# Reading the interface of a minibinder against an AraC family regulator

The target is a putative AraC family transcriptional regulator from Dibbivirus, possibly just one domain of it: MNVSIRAIQAIMENAIEDGKNVRVGNIERALGYYRCSWGEEFSKVTGLTPASYMRYFRMRCICQDLATSKHSLLDIAEYYGRSLSYFCRDFKKLIGMTPGEYRKLNHNGRAVVLHSVFWAYPFLTDFTSFRPLLLK

The starting design is an 82-residue minibinder: MSVEEVIEEIKEFFREYVSSADFEAAYENRIEKAREFRKAVREVGADEVRKRLSKVNDPYLRIFIKSVVNQVEEEEEEEEEE

The two are predicted to dock like this:
Amino acid sequence: MNVSIRAIQAIMENAIEDGKNVRVGNIERALGYYRCSWGEEFSKVTGLTPASYMRYFRMRCICQDLATSKHSLLDIAEYYGRSLSYFCRDFKKLIGMTPGEYRKLNHNGRAVVLHSVFWAYPFLTDFTSFRPLLLK
Amino acid sequence: MSVEEVIEEIKEFFREYVSSADFEAAYENRIEKAREFRKAVREVGADEVRKRLSKVNDPYLRIFIKSVVNQVEEEEEEEEEE
């Protein structure tokens, strides 16, 4: 069965880009899917479980905001519903450096970091698909 | 395979990937390659690979390997919940 994985990704992506805290259960109810029917196929297509995809996509959005805006780290953390300390720790765990260090890189340095972190996940490495979220 | 052999295989792939003039041309097998690496890391132990990251001098390679280790750990957590 080929559930519309891209439609599921779009729902996740739009909610995360709007600063909403979305969970797998919210998606299942919105699409009428039951939990055991789509997660395995989602993972086969994307290389990530649904929960991991949402976490990784959120982190990718944060990287875009760091690169394209002058918002403080606190403002970015609050937009995504995180304390500053938790935000910085989680960012460093996943990205391999602090948000401040990432922001100081030039364009090419940030690209190498993103490809090193997200290399296995094609939908997360297409830089043209990420909109600037904190402009408004 | 030993932990060192797993790391060396990931390193060889990393060098091909980052030396590519077109990252998109390297796109095709990435999901399957990641599955292969996750399987290898799971077999030798994610903790064992993570312990060896301090010996990896290239900071970008460390991040690259860590992305595989992180995914294995997340998969193991989900299996425990079932």
């Amino acid at each position: 069965m080929n559930v519309s994985i891209r439609a599921i990704q779009a729902i996740m992506e739009n909610a995360i880009e709007d600063g909403k805290n979305v969970r797998v259960g919210n998606i299942e109810r919105a699409l009428g899917y039951y939990r055991c029917s789509w997660g395995e196929e989602f993972s086969k297509v994307t290389g990530l479980t649904p929960a991991s995809y949402m976490r990784y996509f959120r982190m990718r959005c944060i990287c875009q905001d760091l690169a394209t805006s002058k918002h403080s780290l606190l403002d970015i953390a609050e937009y995504y519903g995180r304390s500053l300390s938790y935000f910085c720790r989680d960012f460093k765990k996943l990205i391999g450096m602090t948000p401040g260090e990432y922001r100081k890189l030039n364009h090419n340095g940030r690209a190498v970091v993103l490809h090193s972190v997200f290399w296995a996940y094609p939908f997360l490495t297409d830089f043209t698909s990420f909109r600037p979220l904190l402009l408004k | 395979m030993s932990v060192e052999e797993v790391i060396e295989e990931i390193k060889e792939f990393f060098r091909e990937y980052v030396s590519s003039a077109d990252f998109e041309a390297a796109y095709e097998n990435r999901i399957e390659k990641a599955r292969e690496f996750r399987k290898a890391v799971r077999e030798v132990g994610a903790d064992e690979v993570r312990k060896r990251l301090s010996k990896v001098n290239d900071p970008y390679l460390r991040i690259f390997i860590k992305s595989v280790v992180n995914q294995v750990e997340e998969e193991e957590e989900e299996e425990e919940e079932e």

The site centers on target W119, a loop tryptophan surrounded by binder F13 and Y17 from helix 1, R30, A34 and F37 from helix 2, and F64 and S67 from helix 4. Binder helix 4 also lies against target V112, V113, S116 and V117, and its E74 pairs with target R55. All structures and binding effects here come from computation, not experiment.

Every replacement is in the binder, and each trial is compared with the parent, the best design so far.

## I31F + A34V

Problem: What does I31F + A34V, enlarging two helix 2 residues, do?

Solution: Predicted affinity decreases. In the parent, I31 rests on target G47 and P122, and A34 on target W119. The variant has no reliable pose, so crowding is only an inference. The parent stays.

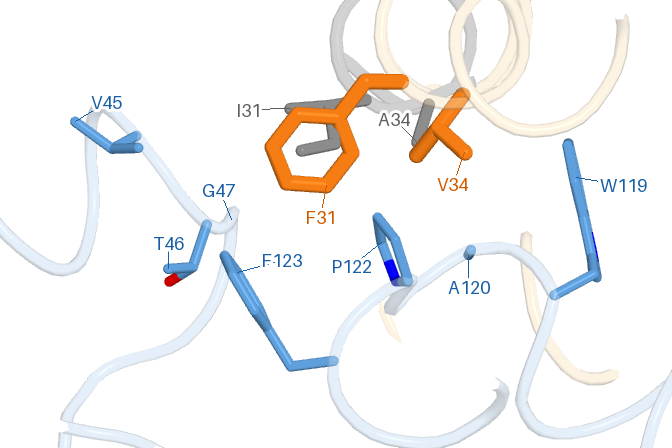
I31F + A34V near target G47, W119 and P122, with old side chains gray, new ones orange and target residues blue. Here and below, any dashes link polar atoms that lie close in one sampled model; the text follows the consensus of the predictions, so the two can differ.

## I63Y + F64H

Problem: How does helix 4 take the more polar pair I63Y + F64H?

Solution: The variant ranks far worse. Parent I63 covers target S116 and V117, while F64 meets target S116 and W119. No dependable pose emerges; polar groups may be costly to bury here.

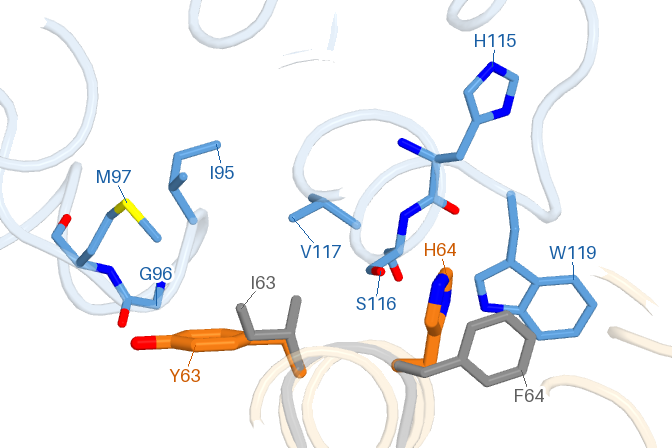
I63Y + F64H, laid onto the parent's pose, near target S116, V117 and W119.

## F14A + R35T

Problem: Do helices 1 and 2 tolerate the shorter F14A + R35T?

Solution: Predicted affinity is about unchanged, and the parent stays. F14 only grazes target S116, and R35 target S43 and K44. Their replacements make no lasting contact, so those touches seem dispensable.

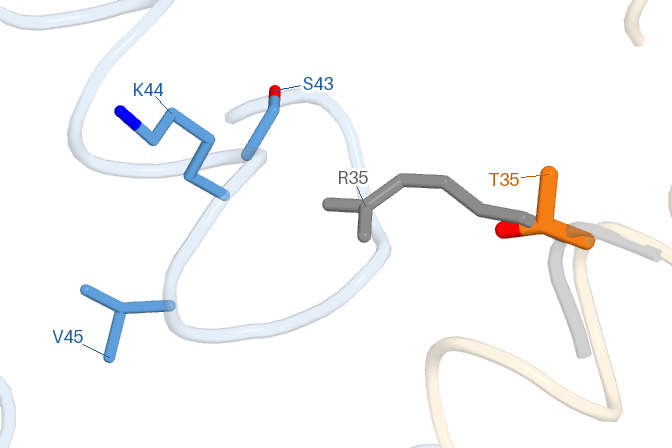
R35T near target S43, K44 and V45.

## Y27A + R38L + K66I

Problem: What follows from Y27A + R38L + K66I, which puts nonpolar side chains on helices 2 and 4?

Solution: The design is less likely to bind, by the model. Parent Y27 has no stable contact, while R38 and K66 merely brush target G47 and K93. Such light contacts do not explain the decline, and the variant's pose is uncertain.

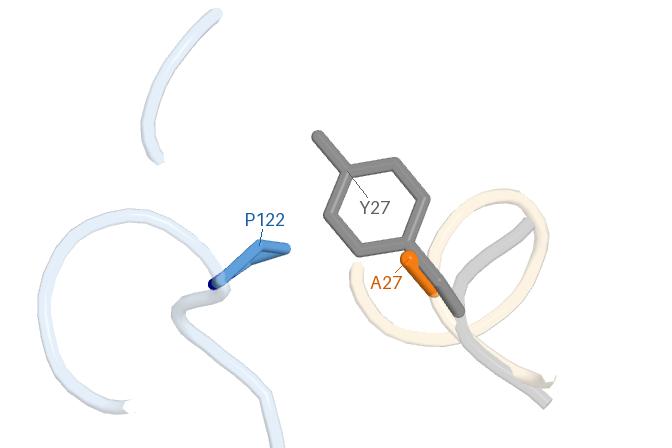
Y27A near target P122.

## Y60W + I63V

Problem: On helix 4, Y60W + I63V enlarges one side chain and trims another. Does the exchange pay?

Solution: It ranks worse. Parent Y60 lies on target V112 and V113, and I63 on target S116 and V117. Tryptophan might fit poorly, but without a trustworthy pose or separate tests, neither replacement can be blamed.

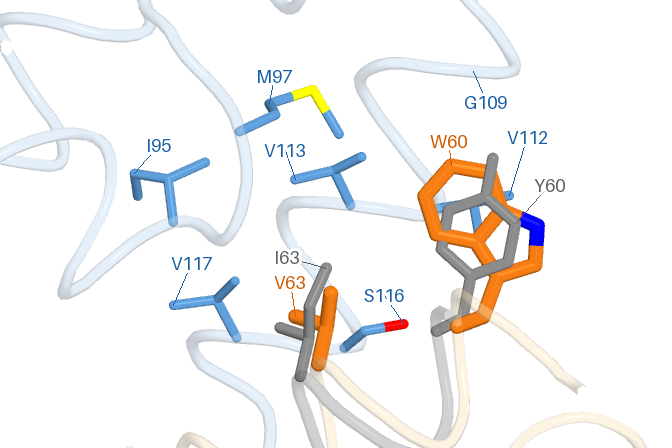
Y60W + I63V near target V112, V113, S116 and V117.

## Y27L + R30V + I31L

Problem: What happens when helix 2 receives the aliphatic set Y27L + R30V + I31L?

Solution: The variant is predicted to bind far more weakly, and its placement is unresolved. Parent R30 both leans on target W119 and hydrogen-bonds to its backbone. Valine's side chain cannot make that bond, a plausible cost, though I31's packing on target G47 and P122 is also at stake.

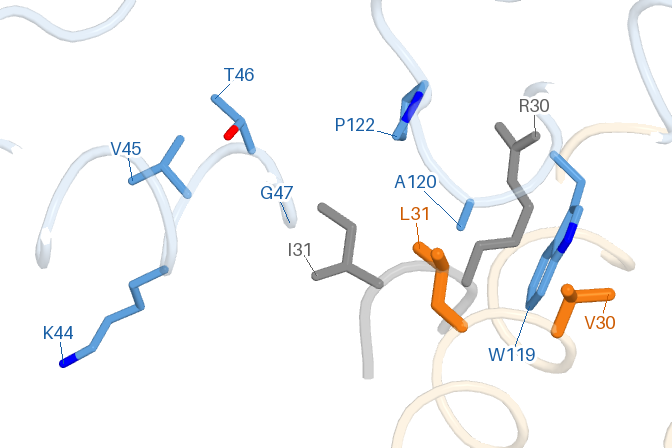
R30V + I31L, laid onto the parent's pose, near target G47, W119 and P122.

## Y27M + I63V

Problem: How does Y27M + I63V, on helices 2 and 4, compare?

Solution: Predicted affinity decreases. Neither residue at binder position 27 holds a contact, while V63 keeps target S116 and V117 and adds target I95. The contacts leave this result unexplained, and the starting design remains the parent.

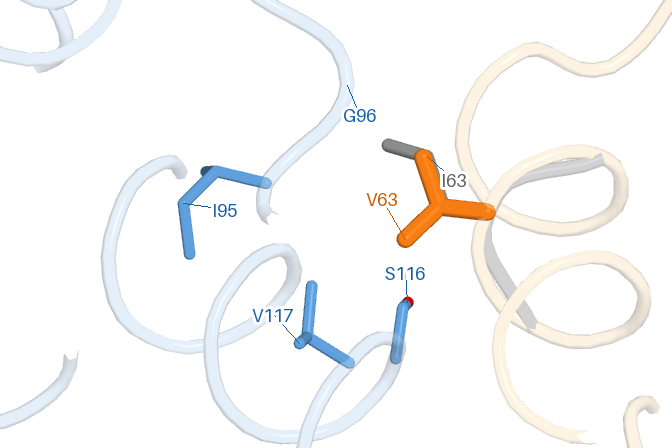
I63V near target I95, S116 and V117.

## V18I + K66N

Problem: V18I + K66N adds a carbon on helix 1 and removes a charge on helix 4. What results?

Solution: The design ranks better and becomes the parent. Where K66 only skimmed target K93, N66 hydrogen-bonds to its backbone, and binder E73 gains a salt bridge to the same lysine. Removing a like charge may help. I18 also just reaches target S116, so credit cannot be divided; binder I31 loses target P122.

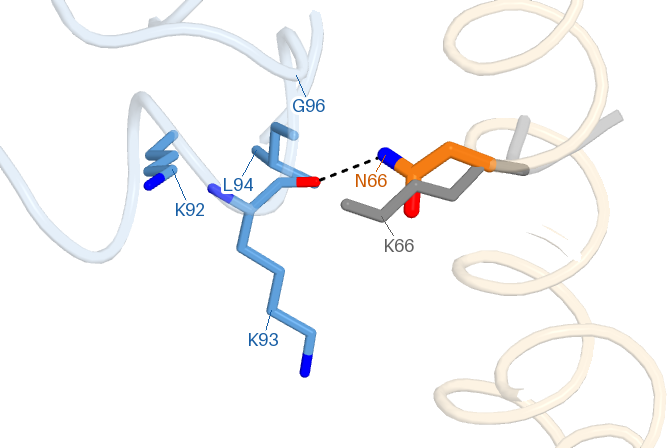
K66N near target K92, K93 and L94.

## F23G + Y27S + I65V

Problem: What is the effect of F23G + Y27S + I65V, shrinking residues in a loop, helix 2 and helix 4?

Solution: It is predicted to be tolerated, and the parent stays. G23 gives up target H115. Y27 in this parent hydrogen-bonds to the target V45 backbone and touches target P122; S27 keeps only the latter. Position 65 makes no contact either way. New packing by binder I31 on target P122 and binder N70 on target L94 may compensate.

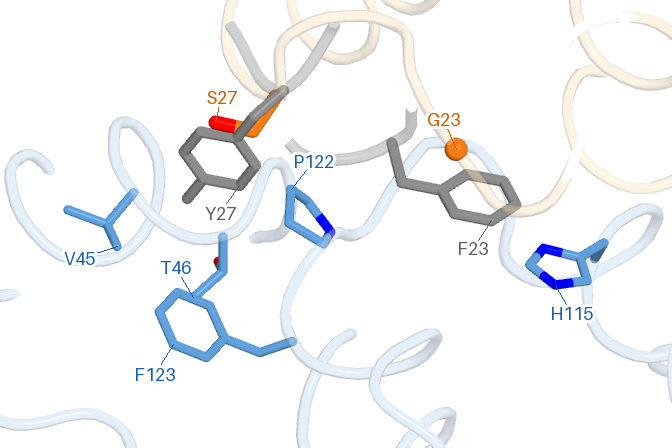
F23G + Y27S near target V45, H115 and P122.

## Y17V + E73R

Problem: Y17V + E73R removes a helix 1 ring and reverses a helix 4 charge. How does it fare?

Solution: The variant is predicted to bind more weakly. V17 loses the tyrosine's hydrogen bond to target H115 and its packing on target H115 and W119. R73 cannot pair with target K93. Either loss could matter, and new hydrogen bonds from binder S67 and Q71 apparently do not offset them.

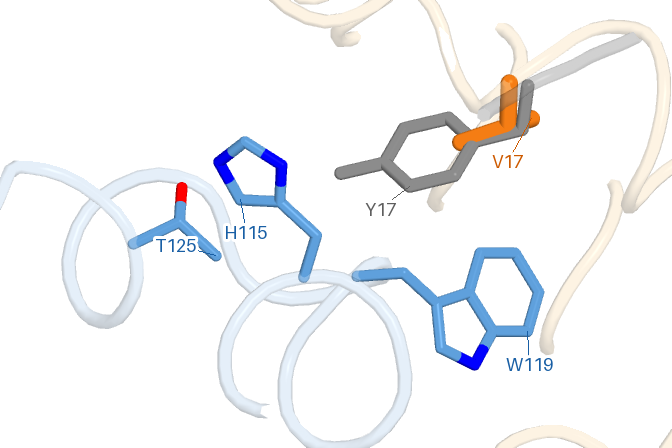
Y17V near target H115 and W119.

## R38K + N66T

Problem: Does the conservative pair R38K + N66T, on helices 2 and 4, matter?

Solution: The ranking hardly moves, so the parent stays. K38 brushes target G47 as arginine did. T66 loses the bond to the target K93 backbone and binder E73 loses its salt bridge, while binder R35 gains a bond to the target K44 backbone. The K93 interactions thus appear replaceable.

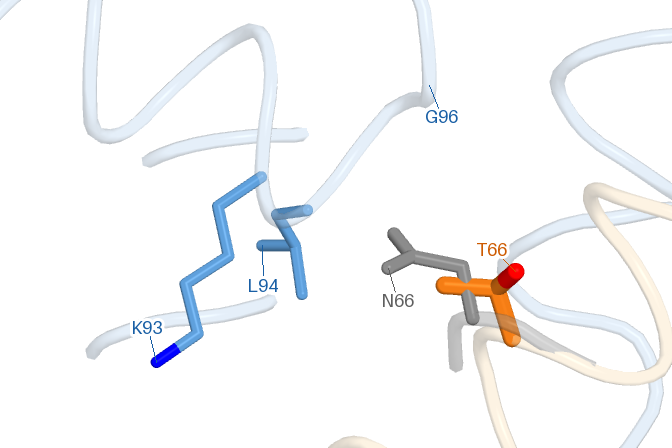
N66T near target K93, L94 and G96.

## Y17I + F64L

Problem: Can aliphatic side chains stand in for rings on helices 1 and 4, in Y17I + F64L?

Solution: The pair is predicted to be damaging. Both residues still touch target W119, but I17 loses target H115, hydrogen bond included, and L64 loses target S116. The rings may be valuable because each spans two target residues.

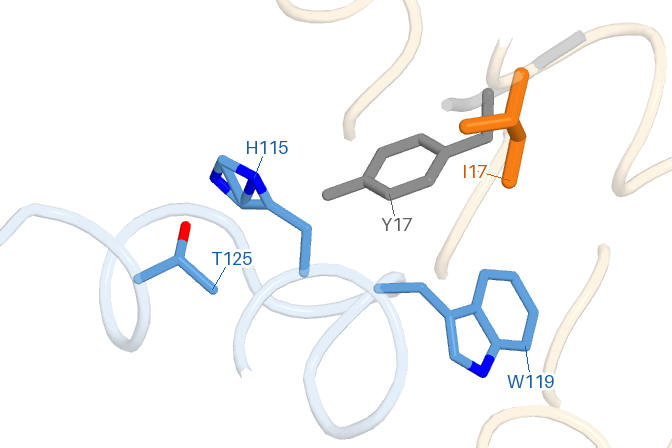
Y17I near target H115 and W119.

## Y27F + R38N

Problem: What does helix 2 make of Y27F + R38N, removing a hydroxyl and a charge?

Solution: Predicted affinity holds roughly level, and the parent stays. F27 drops the contacts with target V45 and P122, and N38 leaves target G47. Binder Q71 gains a hydrogen bond to target Y121, while binder E74 trades target S52 for Y56. As with serine at position 27, the V45 bond looks optional.

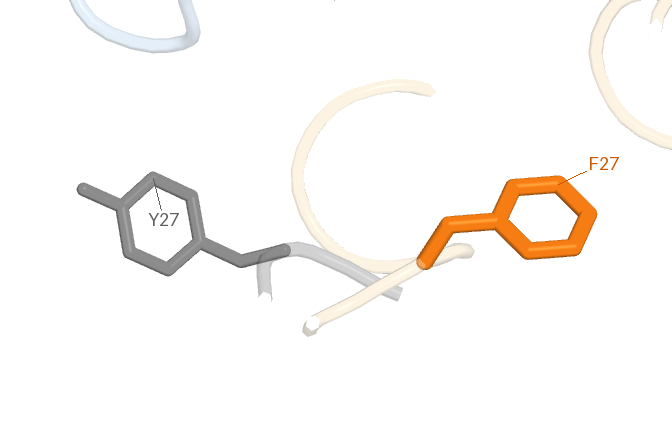
Y27F, with the parent laid onto the new pose and no target residue near enough to draw.

## Y60F + I63V + E74D

Problem: Y60F + I63V + E74D trims three helix 4 side chains. What follows?

Solution: The design ranks worse. F60 adds target G109, and V63 exchanges target V117 for G96. D74 keeps the salt bridge to target R55 but loses the bond to target S52. Binder S67 bonds to the target S116 backbone instead of W119. These losses may outweigh the gains, but no replacement is isolated.

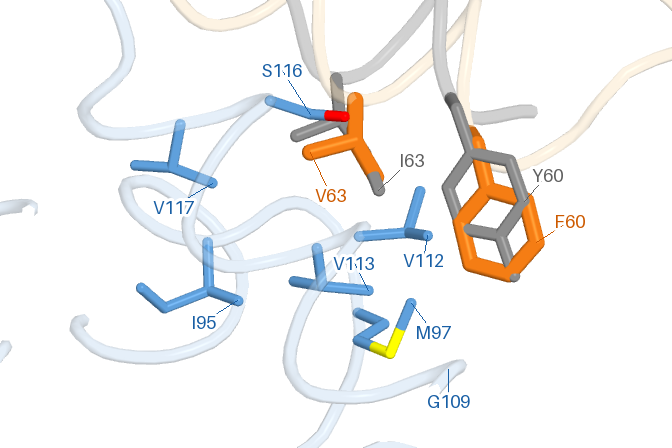
Y60F + I63V near target G109, V112, V113 and S116.

## F13H + S67W + N70V

Problem: How does F13H + S67W + N70V, across helices 1 and 4, perform?

Solution: Predicted affinity decreases sharply, and no credible pose remains. In the parent, F13 presses on target W119, S67 hydrogen-bonds to it, and N70 bonds to the target K93 backbone. A tryptophan may simply not fit in the serine's space, though all three interactions are at risk.

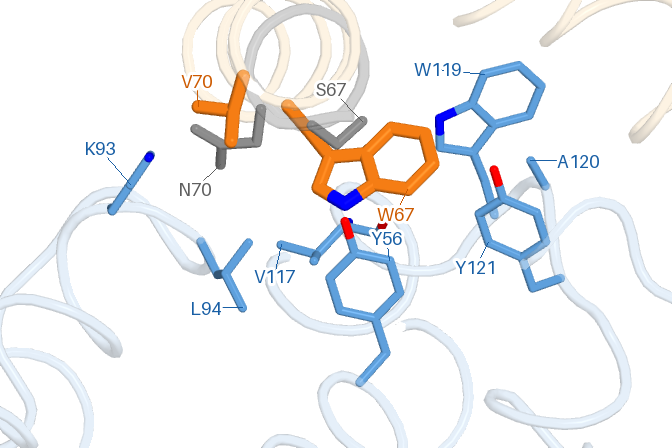
S67W + N70V near target K93, V117 and W119.

## F13L + R30L + I63L

Problem: What do the leucines of F13L + R30L + I63L bring to helices 1, 2 and 4?

Solution: By the model, the design is far less likely to bind. Parent F13 and R30 engage target W119, and I63 covers target S116 and V117. The new pose is unreliable, but leucine offers neither a ring nor a hydrogen-bonding side chain, suggesting that hydrophobicity alone is insufficient.

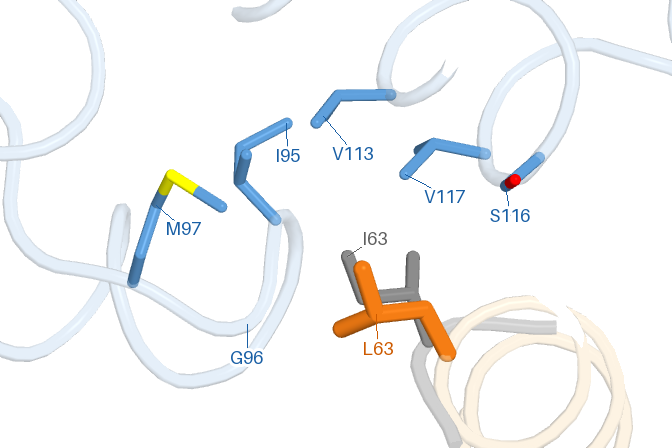
I63L near target V113, S116 and V117.

## F23A + A34V

Problem: F23A + A34V shrinks a loop residue and enlarges one on helix 2. What is the balance?

Solution: The variant ranks far worse, with no well-defined pose. Parent F23 touches target H115, and A34 target W119. Since F23G was tolerated in another combination and both A34V variants decline, suspicion falls on valine crowding the tryptophan.

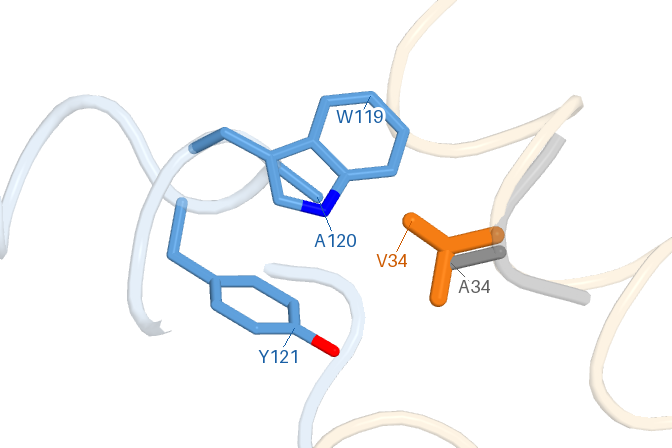
A34V near target W119, A120 and Y121.

## I31M + Q71M

Problem: What does I31M + Q71M, placing methionines on helices 2 and 4, do?

Solution: It is predicted to bind more tightly and becomes the parent. M31 trades packing on target G47 for light touches on target K44, V45, G47 and A120. Q71 lay against target L48 and Y56, hydrogen-bonding to the latter; M71 instead settles on target W119 and Y121. Flexible, nonpolar methionine plausibly suits these rings, although M31 and a new bond from binder E78 to target S52 may contribute.

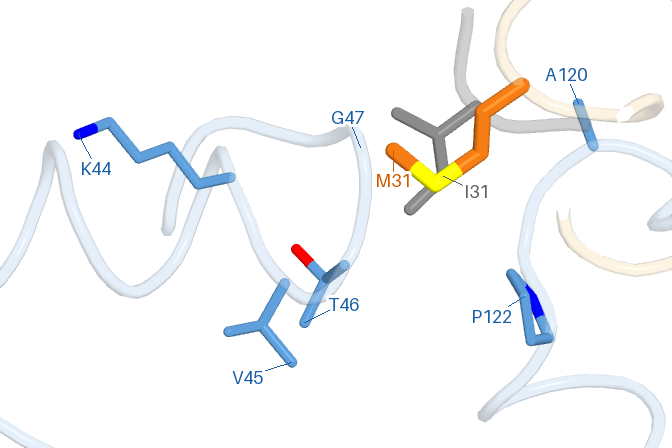
I31M near target K44, V45, G47 and A120.

## F14H + D22P + I63V

Problem: How does F14H + D22P + I63V, in helix 1, a loop and helix 4, compare?

Solution: The combination is predicted to be advantageous and is carried forward. H14 hydrogen-bonds to target S116, which phenylalanine only grazed. P22, like aspartate, makes no contact but may stiffen the loop. V63 swaps target V113 for G96. Binder I18, Y60 and S67 gain target V112, G109 and the S116 backbone, respectively, while E78 loses its bond. Earlier I63V combinations ranked worse, so valine may depend on its context or simply be carried along.

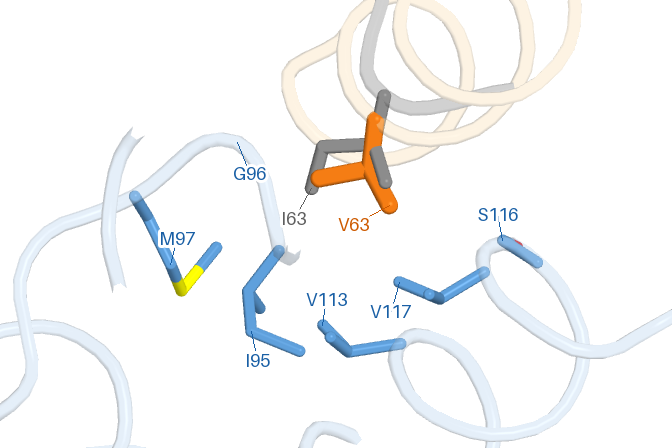
I63V near target G96, V113, S116 and V117.

## The resulting design

The best design carries F14H + V18I + D22P + I31M + I63V + K66N + Q71M. It ranks far better than the start, and its interface is predicted with confidence.

Its sequence is: MSVEEVIEEIKEFHREYISSAPFEAAYENRMEKAREFRKAVREVGADEVRKRLSKVNDPYLRVFINSVVNMVEEEEEEEEEE

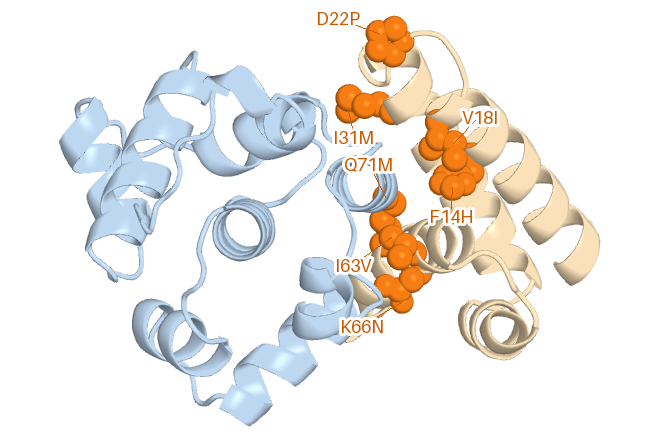
The final complex, with the target pale blue, the binder pale orange and side chains that differ from the start as orange spheres.

## What this target wants

The predictions favor enclosing target W119 with aromatic rings at binder positions 13, 17, 37 and 64, small residues at 34 and 67, arginine at 30 and methionine at 71. Along the neighboring target helix, they favor Y17 and H14 as hydrogen-bond partners for target H115 and S116, with binder Y60 and a branched aliphatic residue at 63 covering the valines. At the edges, they favor a neutral polar residue at binder 66, with E73 and E74 facing target K93 and R55.

Binder positions 35 and 38 appear more forgiving. The changes to avoid, by these predictions, are added bulk at 34 or 67 and loss of R30 or the rings at 13, 17 and 64. Because every trial combines replacements, each positional preference remains an inference.